# A minibinder for a Sphingomonas DUF192 protein

Let's begin with a phenylalanine. It sits beside a valine and a proline, on a loop of our target, a DUF192 domain-containing protein from Sphingomonas. The site around it is almost all loop, with a tyrosine and a few charged residues on its flanks.

Here is the target: MLTLTIKSANGPHVFVVERAKTAAEQERGLMYRTDLKPDGGMLFWPYPADGGAPVNANFWMKNTPSPLDILYIRADRTIARIADNTVPFSEAPIPSGEPVGAVLELMGGRSAELGIAEGDRVTWDESAK

And here is our starting binder, a helical protein of 63 residues: LPEWARDFAREEHPDSPHFGMSEDEARQWMIEQLRAFEERRRAAGDEERARAAREQADELERQ

Predicted structure:
């Protein structure tokens, strides 16, 4: 688990998220999960998993019953795009629209509830294991 | 089941929402998730996502 903060116009918001570090973890993501908490989620970092330079990402909801907010995060730790309330089980790709270095998945609707917007800064402890 | 539903229904991990369900029970559970999502999106005025979920649920119903 990893503590992560999103700084919005409405103040900071703290999450305790799982980390998908390896390619296998990032491939599975939140598949099959129904136990996501309002302050929970999953951080896909580093992205891509092998630690290369940021790339355009295409995430999906394959095998994912819980609606998500997918936050695409630039290398400079600002939110590039929020794909909110993703359709459960959909295999349609959801593009980042630009190169990103991390992806954060939250409970669907959570971003709007807290006033989190594209451009907001995201921080976390990089020394976490 | 369509291919996208079959992978989900075959997962036998104990923490899976469909653990211990028959294929038909898993299918019905997935339909329920999609119909609930459809309703919430329509109430929020999000017709595009509501339609997408409806189409997926309708596909499962036709099996």
């Amino acid at each position: 688990m990893l503590t992560l903060t999103i700084k919005s116009a409405n103040g900071p918001h703290v999450f305790v998220v799982e980390r998908a570090k390896t390619a296998a973890e990032q491939e599975r993501g939140l598949m099959y999960r129904t136990d996501l908490k309002p302050d929970g989620g999953m951080l896909f970092w580093p992205y891509p998993a092998d630690g290369g330079a940021p790339v355009n990402a295409n995430f999906w909801m394959k095998n994912t019953p819980s609606p998500l907010d997918i936050l695409y995060i630039r290398a400079d730790r600002t939110i590039a795009r929020i794909a909110d309330n993703t359709v459960p089980f959909s295999e349609a790709p959801i593009p980042s629209g630009e190169p990103v270095g991390a992806v954060l998945e939250l409970m669907g609707g959570r971003s709007a509830e807290l006033g989190i917007a594209e451009g907001d800064r995201v921080t976390w402890d990089e020394s976490a294991k | 089941l369509p291919e996208w539903a079959r992978d989900f229904a075959r997962e036998e991990h104990p923490d899976s929402p469909h653990f211990g369900m028959s294929e038909d029970e898993a299918r019905q559970w997935m339909i329920e998730q999609l119909r609930a999502f459809e309703e919430r999106r329509r109430a929020a005025g999000d017709e595009e996502r509501a339609r997408a979920a409806r189409e997926q649920a309708d596909e499962l119903e036709r099996q």

Every structure and outcome you'll meet is a computer prediction, and none has been measured.

At the outset, the target's Phe89 is met by the binder's Trp4 and Phe8 from helix 1, and by Met30 and Leu34 from helix 2. The binder's Phe37 lies along the same loop. Its Asp7, Glu11 and Arg49 form salt bridges with the target's Lys62, Arg28 and Asp84, respectively.

A script chooses the mutations, always in the binder. Each mutant is built from the best design so far, the incumbent, and compared with it.

## 1. D7E and R49H

The D7E, R49H mutant shows better predicted binding and becomes the incumbent. In helix 1, the longer Glu7 keeps the salt bridge to the target's Lys62 and adds a hydrogen bond to Asn63. In helix 3, His49 gives up arginine's links to the target's Asp84, but still hydrogen-bonds to the Asn85 backbone and rests against Val87. We can't divide the credit, though that Asp84 salt bridge looks dispensable.

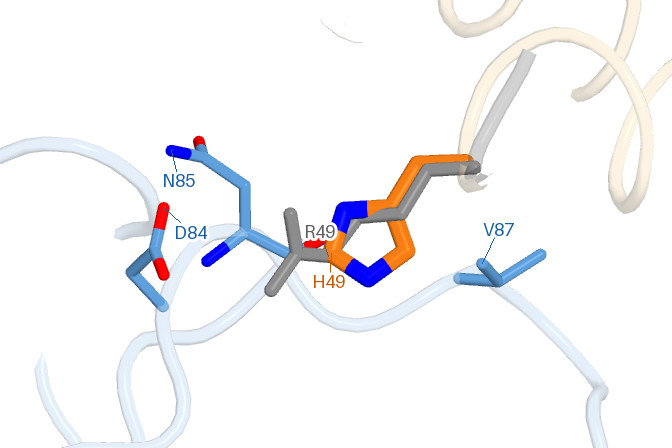
R49H, with the old side chain in gray, the new one in orange, and the target's Asp84, Asn85 and Val87 in blue. Dashes in these pictures mark polar contacts in a single prediction; only those that persist from model to model count as bonds in the text.

## 2. H49Q

Once H49Q is in the sequence, we expect lower affinity, so His49 stays. Glutamine hydrogen-bonds to the target's backbone at both Asp84 and Asn85, but loses touch with Val87. A ring resting on that valine may be worth more than another polar link.

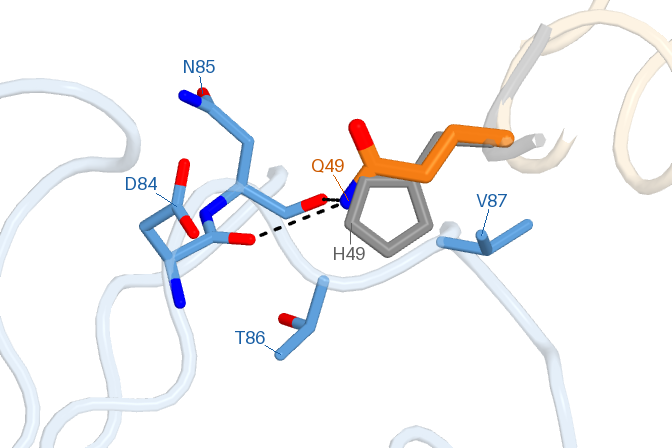
H49Q beside the target's Asp84, Asn85, Thr86 and Val87.

## 3. E7D and F8Y

With E7D and F8Y, predicted binding moves neither up nor down, and the incumbent stands. Asp7 has no steady partner, and Tyr8 keeps only the target's Tyr32, losing Asn63, Pro65 and Phe89. Several contacts elsewhere go too. Meanwhile, the binder's Trp29 and Gln33 pick up Phe89, and its Arg41 hydrogen-bonds to the target's Asn85, so helix 2 may be compensating.

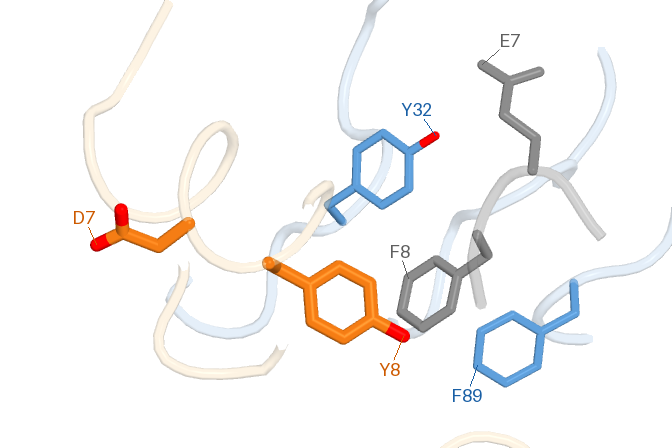
F8Y and E7D near the target's Tyr32 and Phe89, with the old binder laid onto the new pose.

## 4. S16N and L34E

Following S16N and L34E, predicted binding is sharply reduced, and we drop both. The model can't place this binder reliably. Ser16, in a binder loop, has no lasting contact to lose, whereas Leu34 lies against the target's Pro88 and Phe89. A charge against those nonpolar rings is the likelier culprit, though the pair doesn't prove it.

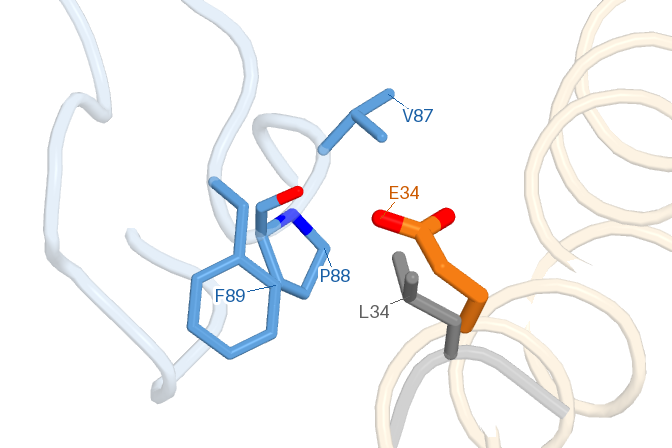
L34E by the target's Val87, Pro88 and Phe89, with the mutant laid onto the earlier design's pose.

## 5. P17W and F37L

P17W with F37L earns a steep downward flag for predicted affinity, and is set aside. No trustworthy complex emerges. The incumbent's Pro17 meets the target's Tyr32 and Thr34, while its Phe37 spans Pro67 and the stretch from Asn85 to Pro88. Tryptophan could disturb the binder's loop, or leucine could cover too little surface; we can't separate the two.

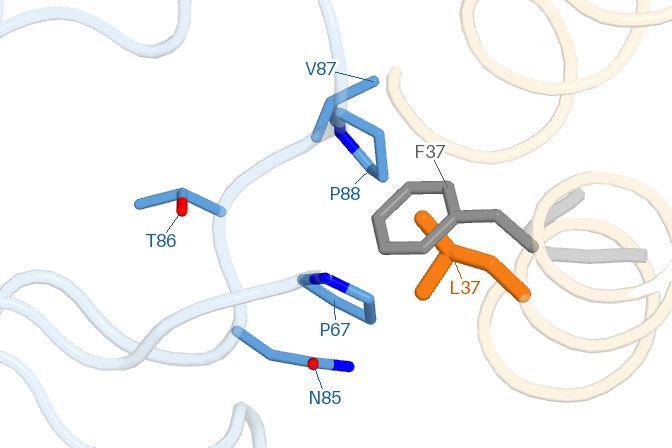
F37L with the target's Pro67, Asn85, Thr86, Val87 and Pro88.

## 6. A52S and Q56L

A52S with Q56L is predicted to bind more tightly than the incumbent, and takes its place. Both sit in helix 3. Gln56 only skims the target's loop, whereas Leu56 settles against Phe89 and Ser90. Ser52 brushes the target's Val87 more lightly than alanine does, and the binder's Phe8 loses its backbone hydrogen bond to Asn63. Closer packing at 56 is a plausible explanation, but neither mutation is tested alone.

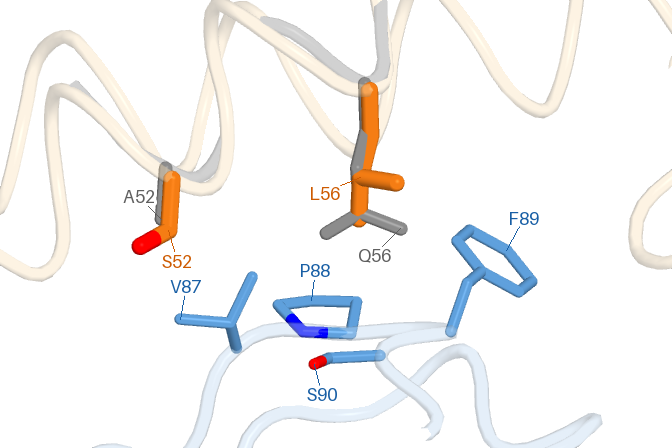
Q56L and A52S alongside the target's Val87, Pro88, Phe89 and Ser90.

## 7. F37S

The F37S mutant shows far poorer predicted binding, so we keep Phe37. Of the broad patch under the phenyl ring, serine reaches only the target's Pro88. The binder's His49 also loses its hydrogen bond to the Asn85 backbone, and a new salt bridge from its Arg41 to the target's Asp84 doesn't make up the loss. This single mutation suggests that the patch needs a large, flat cover.

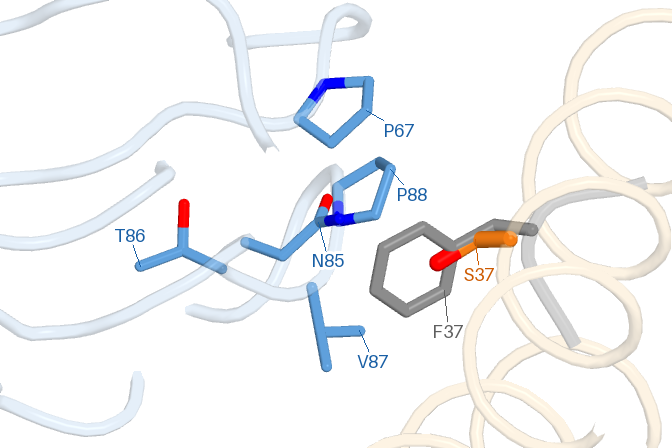
F37S facing the target's Pro67, Asn85, Thr86, Val87 and Pro88.

## 8. W4L

Once W4L is in place, expected affinity is about the same, and Trp4 stays. In this incumbent's model, the tryptophan merely grazes the target's Asn63; leucine rests against Glu91 instead. This end of helix 1 apparently doesn't depend on a big aromatic ring.

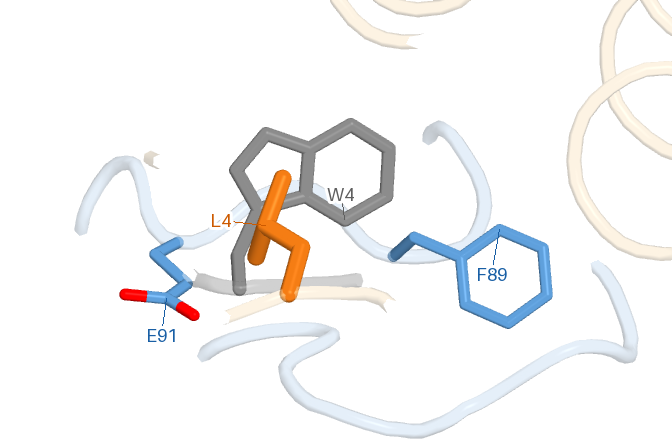
W4L near the target's Phe89 and Glu91.

## 9. E11Y and L34Y

For E11Y with L34Y, the predicted direction is steeply downward, and the mutant is discarded. The model settles on no dependable arrangement. Glu11, in a binder loop, has no steady partner in this incumbent, while Leu34 sits against the target's Pro88 and Phe89. Tyrosine may be too bulky or too polar there, but this pair alone can't assign the blame.

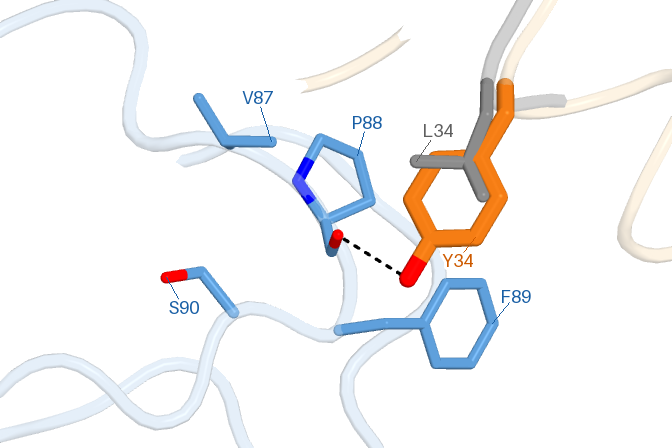
L34Y next to the target's Val87, Pro88, Phe89 and Ser90.

## 10. A53L

Following A53L, modelled binding falls a long way, and we keep the alanine. Ala53, in helix 3, only just reaches the target's Val87, so you might expect leucine to fill a gap. Instead, the complex becomes too uncertain to read. Perhaps the larger side chain crowds the target's loop or the binder's own helices.

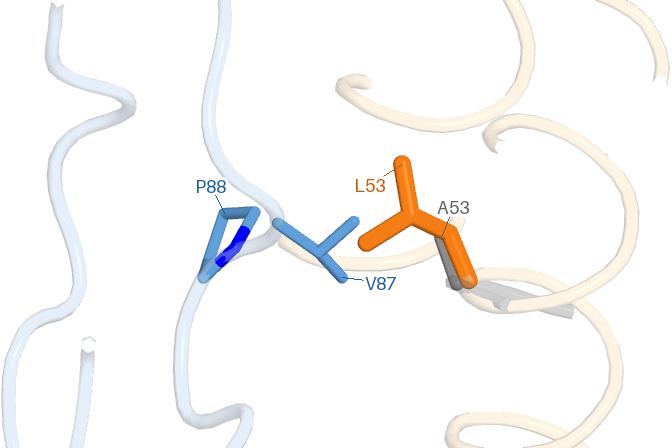
A53L by the target's Val87 and Pro88, with the mutant laid onto the earlier design's pose.

## 11. S16E

For S16E, the affinity prediction comes back flat, and the incumbent holds. Serine and glutamate both just brush the target's Tyr32. This loop position accepts a longer, charged side chain, which adds to our suspicion of L34E in mutant 4.

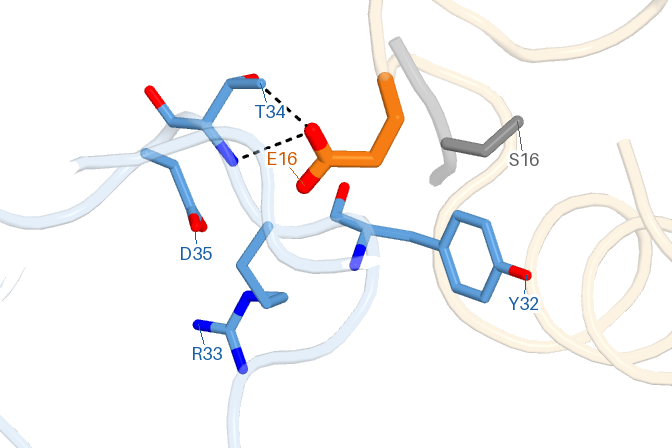
S16E near the target's Tyr32, Arg33, Thr34 and Asp35.

## 12. H13F and Q33R

H13F with Q33R is predicted to bind far more loosely than the incumbent, so neither is kept. Yet Phe13 meets the target's Arg28 and Tyr32, where histidine has no steady contact. The binder's new Arg33 keeps glutamine's contact with Phe89 and also reaches the target's Pro65, hydrogen-bonding to its backbone. These contacts don't explain the drop.

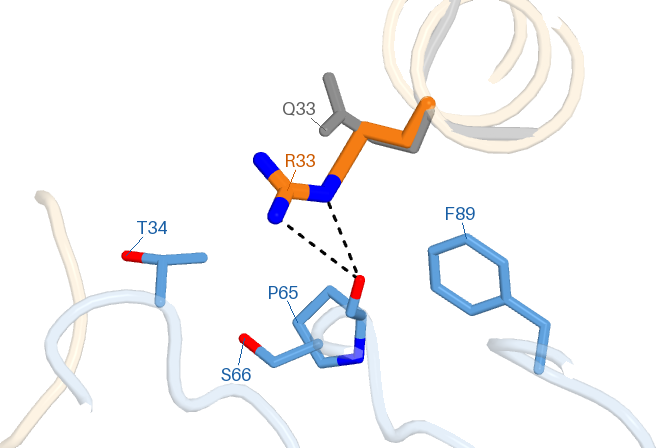
The binder's Q33R with the target's Thr34, Pro65, Ser66 and Phe89.

## 13. E11W and L56W

The E11W, L56W mutant shows much poorer predicted binding and goes no further. Trp11 gains a contact with the target's Tyr32, while Trp56 keeps Ser90 but loses Phe89. Either large ring could be an awkward fit, and the contacts don't tell us which.

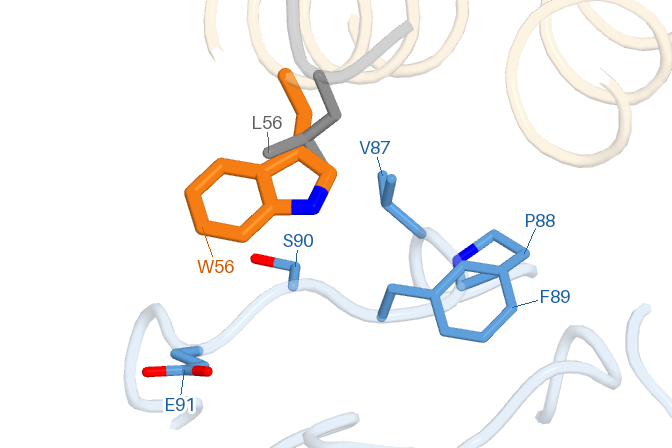
L56W beside the target's loop from Val87 to Glu91.

## 14. L56K

With L56K in the sequence, expected affinity is essentially unchanged, and Leu56 remains. Lysine keeps the target's Ser90 and lets go of Phe89, while the binder's Phe8 regains its backbone hydrogen bond to Asn63. So position 56 tolerates a charge, and losing its Phe89 contact seems insufficient to explain the previous mutant.

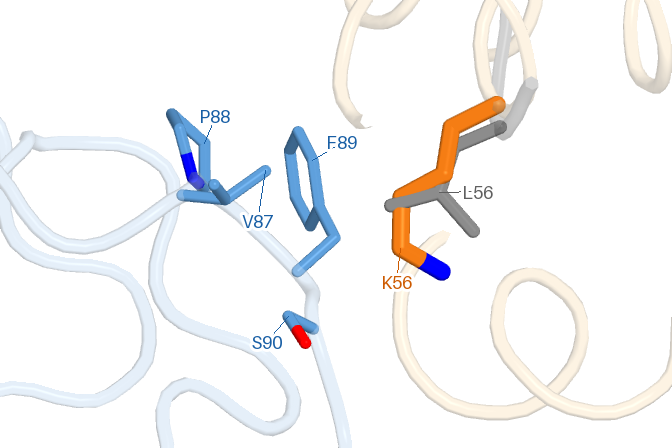
L56K alongside the target's Val87, Pro88, Phe89 and Ser90.

## 15. L34K

L34K sends predicted binding steeply downward, so Leu34 stays. The model offers no credible placement, and this time a single mutation is responsible. Leucine's branched hydrocarbon suits the target's Pro88 and Phe89, which offer a charge no partner. Taken with the glutamate and tyrosine mutants, this suggests a spot for a compact, nonpolar side chain.

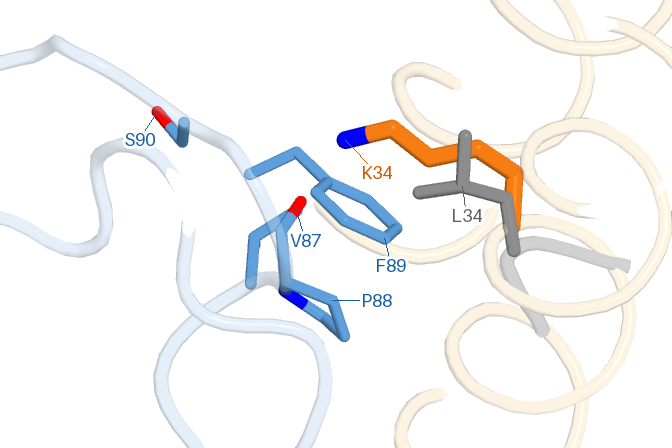
L34K by the target's Val87, Pro88, Phe89 and Ser90, with the mutant laid onto the earlier design's pose.

## 16. F8L

Following F8L, predicted binding is practically unaltered, and we retain Phe8. In this incumbent's model, the phenylalanine rests only on the target's Tyr32; leucine meets the target's Arg33 instead. Position 8 doesn't appear to require an aromatic ring.

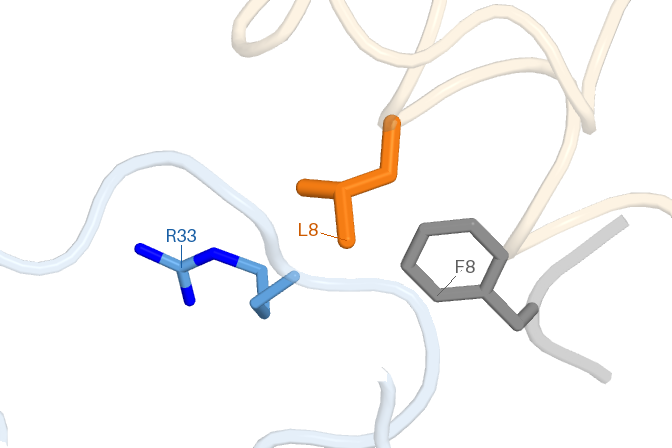
F8L near the target's Arg33, with the old binder laid onto the new pose.

## 17. F8Y and Q33V

F8Y with Q33V also reads level in predicted affinity, and the incumbent stays. Tyr8 loses the contact with the target's Tyr32 and finds no steady replacement. In helix 2, Val33 keeps glutamine's contact with the target's Phe89 and adds Pro88, both natural neighbors for a nonpolar side chain. The effects may cancel, or both may be small.

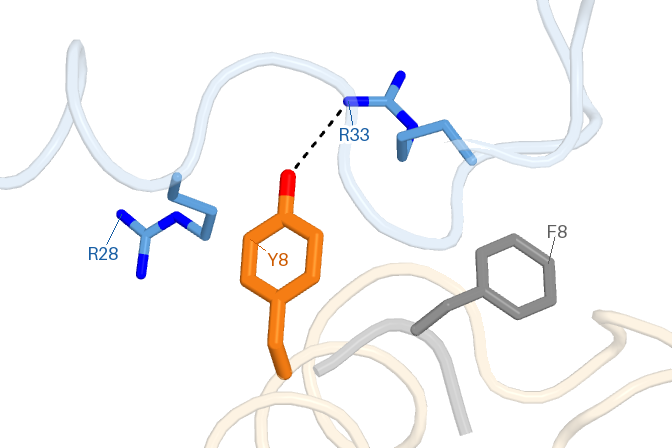
F8Y with the target's Arg28 and Arg33, the old binder laid onto the new pose.

## 18. F37T and S52L

F37T with S52L is predicted to be much looser than the incumbent, and we leave it behind. The binder shifts on the target, neither new residue makes a lasting contact, and His49 loses its hydrogen bond to the target's Asn85 backbone. After F37S, losing the phenyl ring seems explanation enough, although Leu52 may contribute.

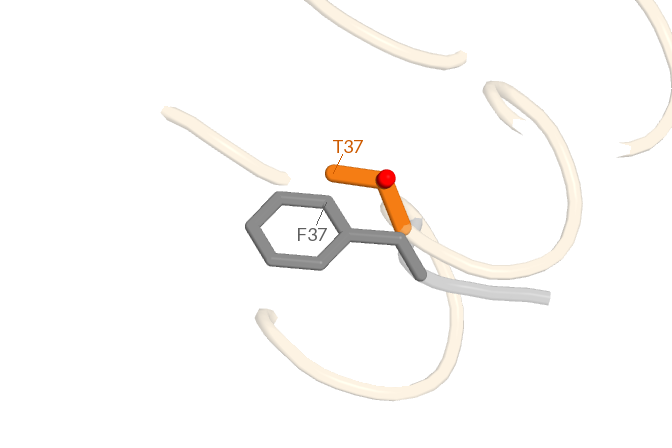
F37T, with the old binder laid onto the new pose and no target residue close enough to draw.

## 19. E11Y

The E11Y mutant shows far better predicted binding and becomes the incumbent. Where glutamate has no steady partner, tyrosine lies against the target's Tyr32 and hydrogen-bonds to Arg28. The binder's Phe8 also recovers its backbone hydrogen bond to Asn63. A ring with a polar tip seems well matched to this aromatic and arginine pair; Trp11 in mutant 13 reaches only Tyr32. Looking back, L34Y is very likely what undermines mutant 9.

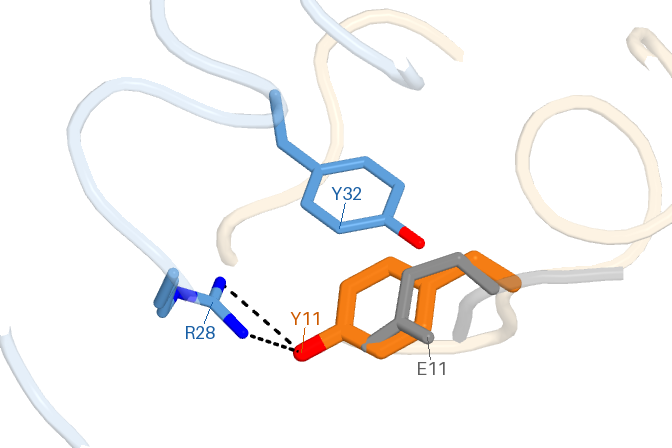
E11Y with the target's Arg28 and Tyr32.

## The design we arrive at

That mutant is our best overall, carrying D7E, E11Y, R49H, A52S and Q56L. Its interface is modelled with confidence, and it is predicted to bind far better than the starting design.

Here is its sequence: LPEWAREFARYEHPDSPHFGMSEDEARQWMIEQLRAFEERRRAAGDEEHARSARELADELERQ

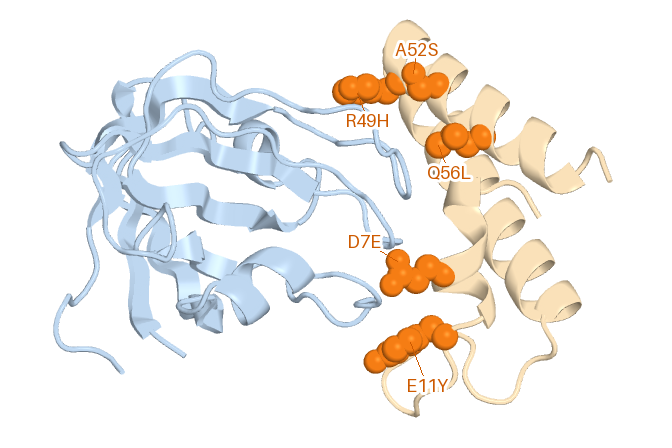
The whole final complex, target in pale blue and binder in pale orange, with side chains that differ from the start as orange spheres.

## What this target wants

The predictions favor nonpolar cover for the target's loop around Pro88 and Phe89. Binder helix 2 supplies it, with a broad aromatic ring at 37 and a compact hydrocarbon at 34. On the flank, they favor tyrosine at binder position 11, meeting the target's Arg28 and Tyr32.

Histidine at binder position 49 is preferred to glutamine, apparently because it engages both the target's Asn85 backbone and Val87. Glu7, Ser52 and Leu56 come from favorable pairs, so their individual worth is less certain. Binder positions 4, 8, 16 and 56 each tolerate a substitution. The binder's Asp46 lies near the target's Asp84, a possible repulsion that remains untested.

Finally, the predictions favor avoiding charge or a bulky polar ring at binder position 34, small polar residues at 37, and extra bulk at 53, and they caution against judging a design simply by the contacts it adds.